Side-chain swaps in a nanobody against bacterial S23 ribosomal protein

The nanobody in this post covers a mostly helical patch of a bacterial S23 ribosomal protein, where stretches from the two ends of the target chain lie together. The patch mixes charged side chains with exposed hydrophobic ones. All structures and binding effects here are computed rather than measured, so however reasonable they look, they remain predictions.

Target sequence: MANFKELLVWQKSIDFVTEIYRITGSFPKDEMYGLVSQIRRASVSIPSNIAEGNSRRSKLDYLQFLKIARGSCAEVETQLIISKNLNYLNEENYKKLNEHIIEISKMLNGLINSLQ

Starting nanobody: EVQLVESGGGVVQPGGSLRLSCAASGFTVGTADMYWYRQAAGIERELIASINSLGGIIYVKSVKGRFTISRDNSENTMYLQMNSLRAEDTGLYYCAKLRPVDPPLGYGSVRDNAYWGQGTLVTVSS

Predicted structure:
């Protein structure tokens, strides 16, 4: 069985997804198939790509999936800004989520650099 | 100072049960990312279960359905309830707490970035 569950960045990204689902559960119902669907999909993509890349036997494949996960971090960061600007996300929750996604992005950068 | 003390290990028959405890000091269990590992003889420690600061729980396939991780914030203690024990569950059981790390330098695995307890021995034999 692949050992991606021990990776720090995978663990942190799973926690982040859990937070996204909890907090976006209070967004307006009109957004369930709009912004909520989009941010949840982007957030799930982060740990999914980390796990898939880690499970590959090629270092180049691993790097490619990690870069995709990093791209999803930028997508989520943008969606959090949108959510805050629309007042779906209060300042306290925005700050907490933004700090988490930045932390994950930095960890991904560190991991990508360690493999190059 | 972060300290973790495991207890509750012992000798048990196949099919039996044990409950392990991880008493913590120097941090609050309810707000930490914590883990159970086990180490069979001659093998590296392996992650078996985790509980995060939000209460999310992950098990590896070999223990899912048989083991239950939990915590009691009033006792500042994490638990591992082990049911339907098998001979392959024999080993030294460790609890672990994730260390604060600088994210660009904190890549890699939980095992390389954790505070560890001393371990408690579980022996499953007839």
């Amino acid at each position: 069985m692949a050992n991606f569950k021990e990776l720090l960045v995978w663990q942190k990204s799973i926690d982040f997804v859990t937070e996204i689902y909890r907090i976006t559960g209070s967004f307006p119902k009109d957004e369930m198939y709009g912004l909520v669907s989009q941010i949840r999909r982007a957030s799930v993509s982060i740990p999914s790509n980390i796990a898939e890349g880690n499970s590959r036997r090629s270092k180049l494949d691993y790097l490619q999936f990690l870069k995709i996960a990093r791209g999803s971090c930028a997508e989520v960061e943008t969606q959090l800004i949108i959510s805050k600007n629309l007042n779906y996300l209060n300042e306290e929750n925005y700050k907490k989520l933004n700090e988490h996604i930045i932390e994950i992005s930095k960890m991904l950068n560190g991991l990508i650099n360690s493999l190059q | 100072e972060v300290q973790l003390v495991e207890s509750g290990g012992g000798v048990v028959q196949p099919g039996g049960s044990l409950r392990l405890s991880c008493a913590a000091s120097g941090f609050t269990v309810g707000t930490a990312d914590m883990y159970w590992y086990r180490q069979a003889a001659g093998i590296e420690r392996e992650l078996i279960a985790s509980i995060n600061s939000l209460g999310g729980i992950i098990y590896v396939k070999s223990v899912k359905g048989r083991f239950t991780i939990s915590r009691d914030n009033s006792e500042n203690t994490m638990y591992l309830q082990m049911n339907s024990l098998r001979a392959e569950d024999t080993g030294l059981y460790y609890c672990a707490k994730l260390r604060p790390v600088d994210p660009p330098l904190g890549y890699g695995s939980v095992r390389d970035n954790a505070y560890w307890g001393q371990g408690t021995l579980v022996t499953v034999s007839s």

Numbering runs sequentially along each chain, without an antibody scheme. Of the nanobody's binding loops, CDR1 meets target Lys12, CDR2 lies over target Trp10, Asp15 and Glu19, and CDR3 reaches from target Glu6 and Leu8 to the C-terminal helix. Each step makes swaps in the baseline, the best nanobody so far, and is compared with it.

Q: What does Ser109Arg do in CDR3?

A: The variant is predicted to bind better and becomes the baseline. Both serine and arginine rest against target Glu6. A positive charge near that acid may help, although no new salt bridge appears.

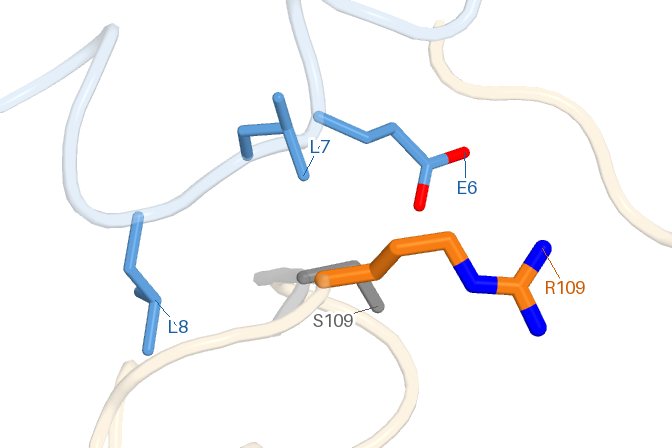
Ser109Arg, with the old side chain in gray, the new one in orange, and target Glu6, Leu7 and Leu8 in blue. Here and below, any dashes link polar atoms that lie close in one sampled model; a bond that most other predictions lack is treated as absent in the text.

Q: How do Gly106Arg and Arg109Gln fare together in CDR3?

A: The predicted effect is strongly negative, and both are dropped. In the baseline, Gly106 grazes target Leu8 and Met107, while Arg109 lies against target Glu6. The variant cannot be placed reliably. Crowding at 106 and lost charge at 109 are both possible causes.

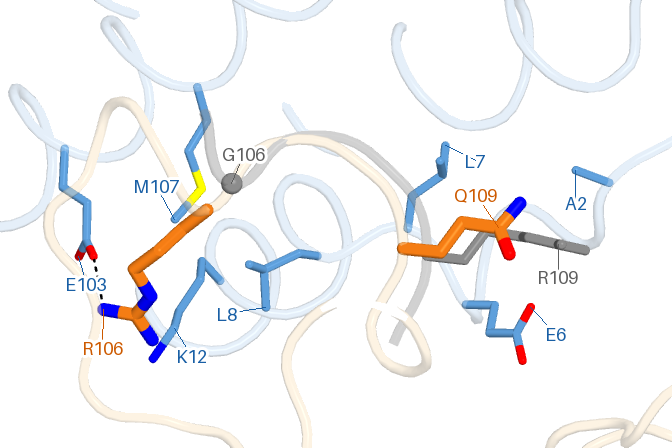
Gly106Arg and Arg109Gln, with target residues including Glu6, Leu8 and Met107.

Q: What about Arg111Leu, further along CDR3?

A: This design is predicted to bind worse, so Arg111 stays. The arginine lies against target Glu6 and forms a salt bridge with it. Leucine cannot pair with a charge, a likely cost, though the variant's own contacts are uncertain.

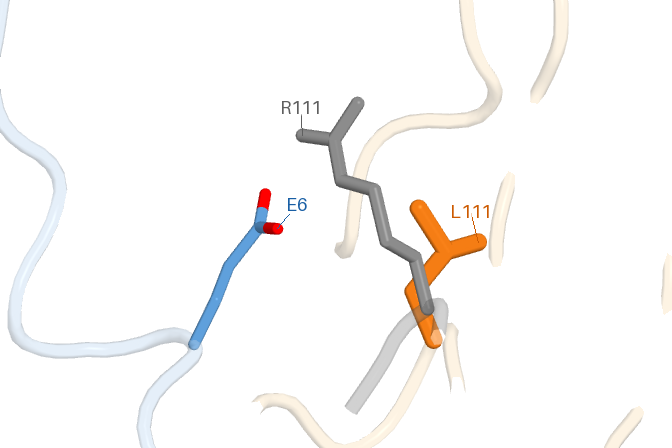
Arg111Leu beside target Glu6.

Q: And Arg111Tyr at the same spot?

A: Its predicted effect is negative too, and it is set aside. Tyrosine can donate a hydrogen bond but has no positive charge to offer target Glu6. That explanation is an inference, as no dependable bound structure emerges.

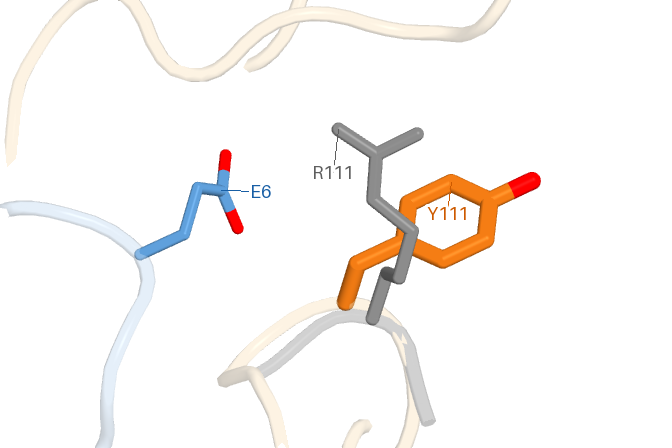
Arg111Tyr beside target Glu6.

Q: What comes of Ile58Val in CDR2 with Tyr107Asn in CDR3?

A: Predicted binding is about the same, and the baseline stands. Val58 keeps isoleucine's contact with target Trp10 and adds target Lys5, which binder Leu47 and Tyr59 now also reach. Tyr107 covers target Gly110, Leu111 and Ser114, whereas the smaller asparagine retains only Leu111. Binder Val110 also stops nestling against target Glu6. Gains and losses may cancel.

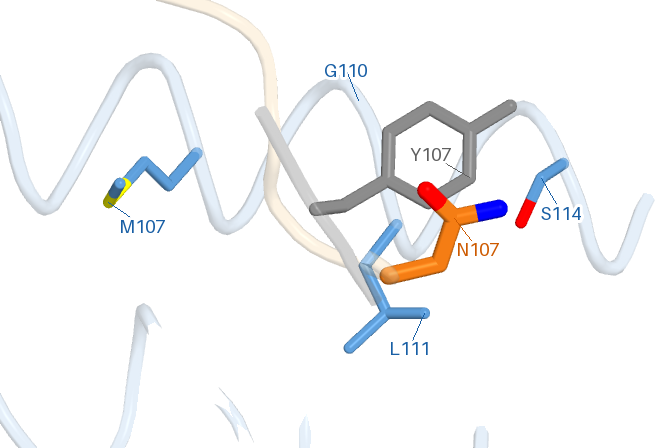
Tyr107Asn with target Met107, Gly110, Leu111 and Ser114.

Q: How does Tyr35Ile in CDR1 turn out?

A: The nanobody is predicted to bind worse, and tyrosine is retained. Tyr35 only brushes target Gln11, and the variant's placement is unclear, so the contacts do not explain the loss. The ring may support neighbouring binder loops.

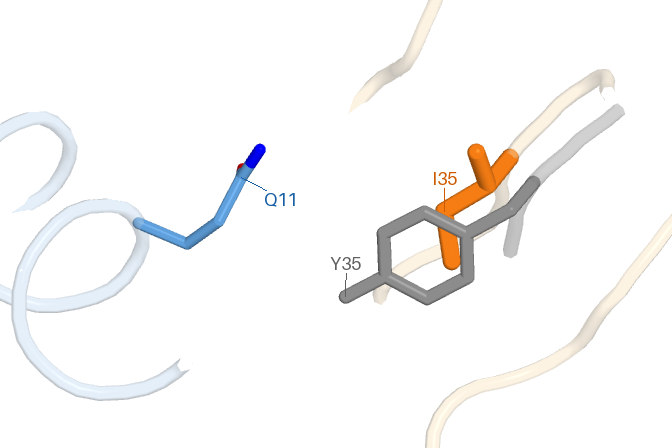
Tyr35Ile near target Gln11.

Q: What happens with Arg111Lys?

A: The predicted effect is negative, and the swap is discarded. Lysine keeps the charge that pairs with target Glu6, yet gives no trustworthy complex. Taken with leucine and tyrosine, this suggests that arginine's reach or its forked, hydrogen-bonding tip matters.

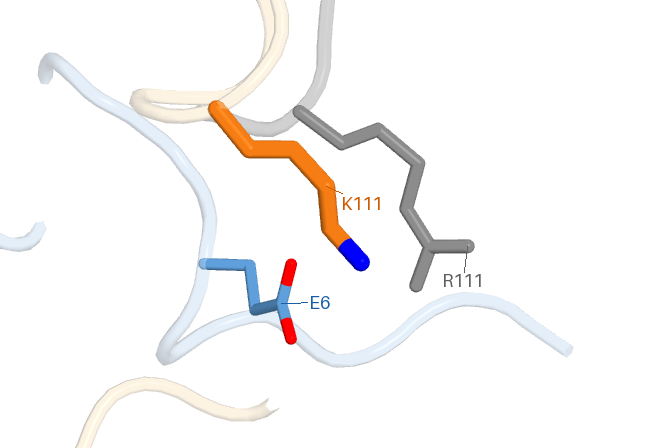
Arg111Lys beside target Glu6.

Q: What if Ile58Val is paired with Asn113Pro in CDR3?

A: The pair is predicted to bind far worse, and neither is kept. In the baseline, Ile58 touches target Trp10 and Asn113 touches target Leu8; the new contacts are unresolved. Since valine appeared in an earlier neutral step, suspicion falls on proline, which restricts the backbone and could distort the loop.

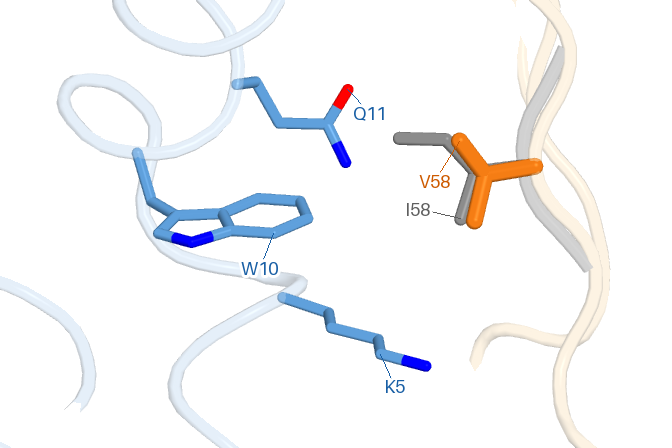
Ile58Val near target Lys5, Trp10 and Gln11, with the variant laid onto the baseline's pose.

Q: How do Asp33Gln in CDR1 and Gly106Trp in CDR3 fare?

A: Their predicted effect is negative, leaving the baseline unchanged. Asp33 forms a salt bridge with target Lys12 but sits near the like charge of target Asp15, so glutamine would remove both attraction and repulsion. Tryptophan adds bulk where glycine skims target Leu8 and Met107. The bound arrangement is uncertain, and either swap could be responsible.

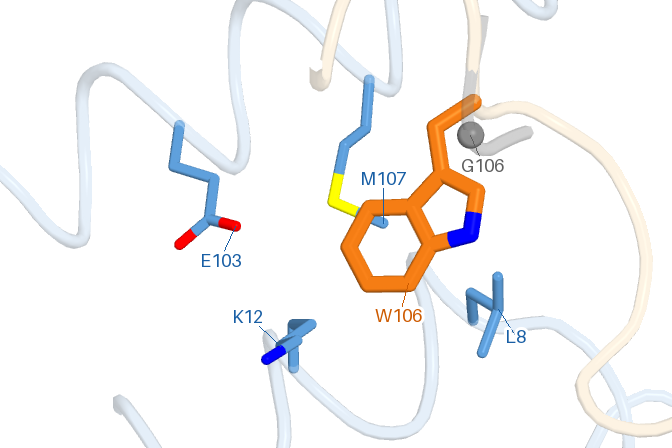
Gly106Trp with target Leu8, Lys12, Glu103 and Met107.

Q: What does Asn113His do?

A: It is predicted to bind better, and the baseline now carries His113 alongside Arg109. Like asparagine, histidine sits against target Leu8, and binder Val101 now joins it there. The flat ring may offer that leucine a broader surface.

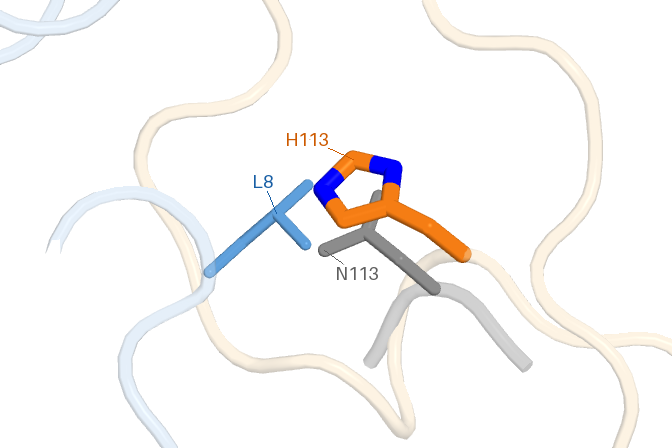
Asn113His beside target Leu8.

Q: What about Gly106Lys alone?

A: The predicted effect is strongly negative, so glycine stays. Gly106 lightly touches target Leu8, Val9 and Met107, while the lysine variant has no reliable placement. This step isolates position 106 and fits the arginine and tryptophan results: the loop probably needs glycine's small size or backbone freedom.

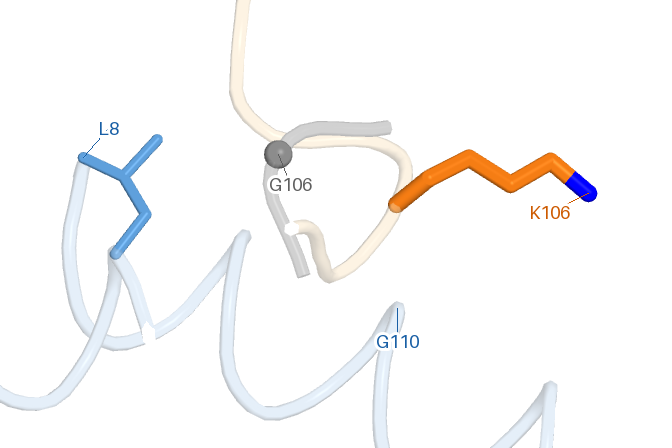
Gly106Lys near target Leu8 and Gly110, with the variant laid onto the baseline's pose.

Q: What follows from Asn52Leu in CDR2 with Arg109Leu in CDR3?

A: This design is predicted to bind far better and becomes the baseline. Leu52 gives up asparagine's hydrogen bond to target Asp15 but stays against it. The backbone at binder Ser53 and Leu54 now hydrogen-bonds to that aspartate, and binder Ser50 bonds to target Gln11. Leu109 keeps the contact with target Glu6 and adds target Leu7, while binder Val101 leaves target Leu8.

CDR2 may settle more closely around the acid while CDR3 gains hydrophobic contact, but neither swap can take sole credit. Leucine's showing also hints that arginine's earlier advantage at 109 came from size more than charge.

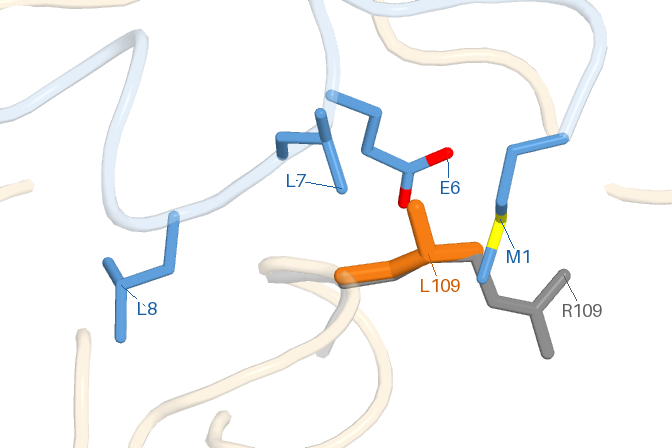
Arg109Leu with target Met1, Glu6, Leu7 and Leu8.

Q: How does Leu109Phe compare?

A: The predicted effect is about neutral, and leucine remains. Phenylalanine touches the same target residues, Glu6 and Leu7, so the larger ring seems to fit without adding anything.

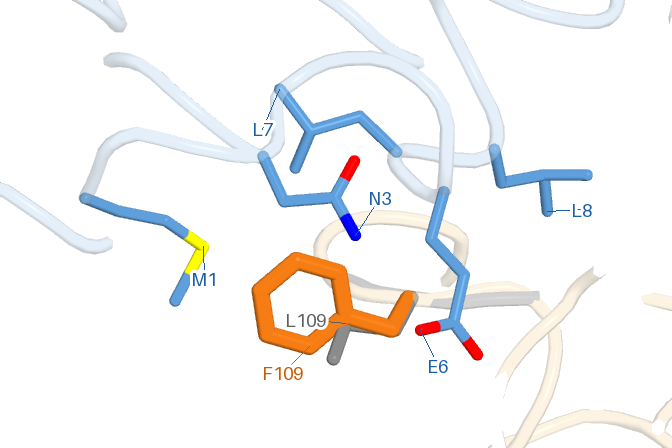
Leu109Phe with target Met1, Asn3, Glu6, Leu7 and Leu8.

Q: What does Ile58Val do by itself?

A: Predicted binding is essentially unchanged, so isoleucine stays. Ile58 now spans target Trp10, Gln11 and Ile14, and the shorter valine keeps only Trp10. In possible compensation, binder Tyr59 gains a backbone hydrogen bond to target Lys5, and binder Val101 returns to target Leu8. This strengthens the case against proline in the earlier pair.

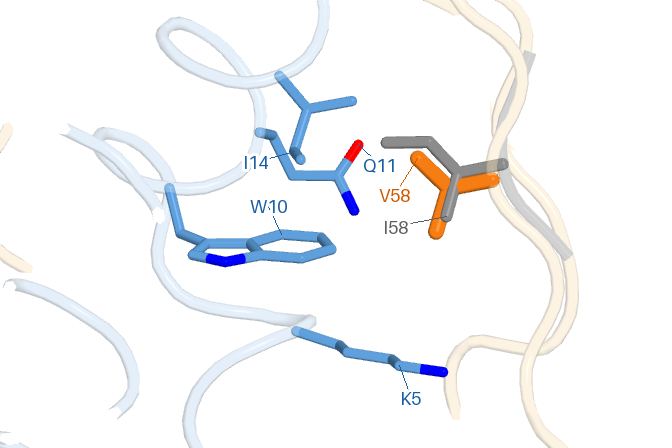
Ile58Val with target Lys5, Trp10, Gln11 and Ile14.

Q: What happens with Ser50Thr and Gly56Ile, both in CDR2?

A: The variant is predicted to bind far worse and is dropped. Thr50 preserves serine's hydrogen bond to target Gln11, and binder Tyr35 adds another. Ile56 touches target Ile14 and Thr18, but glycine's backbone bond to target Asp15 disappears, as do those from binder Ser53 and Leu54. Leu54 also loses target Lys96. A branched residue replacing glycine may reshape the turn around Asp15, though the swaps are not tested separately.

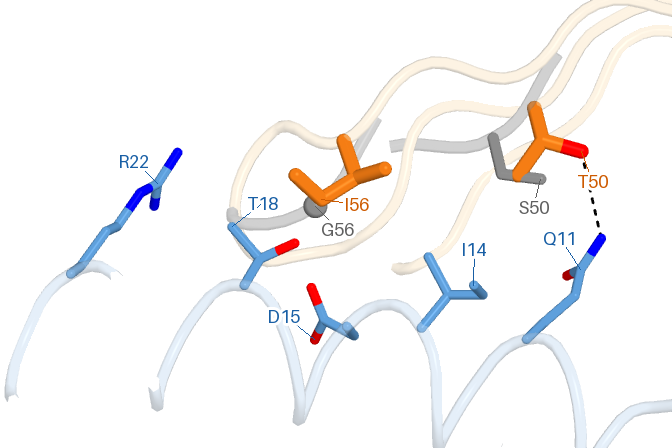
Ser50Thr and Gly56Ile, with target residues including Gln11, Ile14, Asp15 and Thr18.

Q: What do Leu52Asn and His113Asn, which restore the starting residues, do together?

A: The predicted effect is strongly negative, and the baseline holds. Asn113 still touches target Leu8, as histidine does. Asn52 regains its hydrogen bond to target Asp15, but binder Ser53 and Leu54 lose their backbone bonds to it, and binder Ser50 loses target Gln11. Because Leu109 is still present, that network probably depends on Leu52, although losing His113 may contribute to the drop.

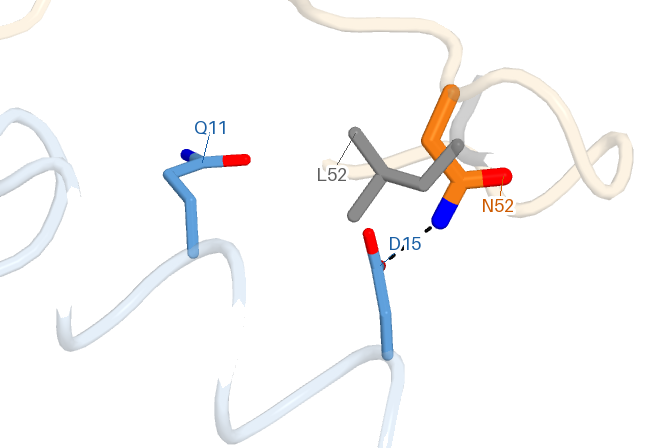
Leu52Asn with target Gln11 and Asp15.

The best design overall carries Asn52Leu, Ser109Leu and Asn113His. It is predicted to bind far better than the start, with a confidently modelled interface.

Final sequence: EVQLVESGGGVVQPGGSLRLSCAASGFTVGTADMYWYRQAAGIERELIASILSLGGIIYVKSVKGRFTISRDNSENTMYLQMNSLRAEDTGLYYCAKLRPVDPPLGYGLVRDHAYWGQGTLVTVSS

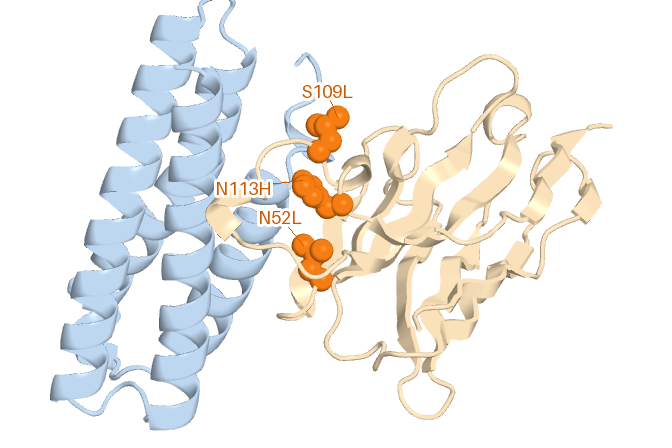
The final complex, with the target in pale blue, the binder in pale orange, and side chains that differ from the start as orange spheres.

So what does this target want? Around target Glu6, Leu7 and Leu8, the predictions favor a CDR3 with arginine at 111 for the salt bridge, leucine or phenylalanine at 109, and histidine at 113, supported by backbone bonds from binder Gly108 and Val110. Around target Asp15, they favor a CDR2 that holds the acid with its backbone, with leucine at 52 and either isoleucine or valine at 58 against target Trp10.

The predictions also favor keeping binder Tyr35 and Gly106. They argue against large side chains at 106 and against even lysine at 111. Less certainly, because the evidence comes from paired swaps, they disfavor proline at 113 and bulk at 56.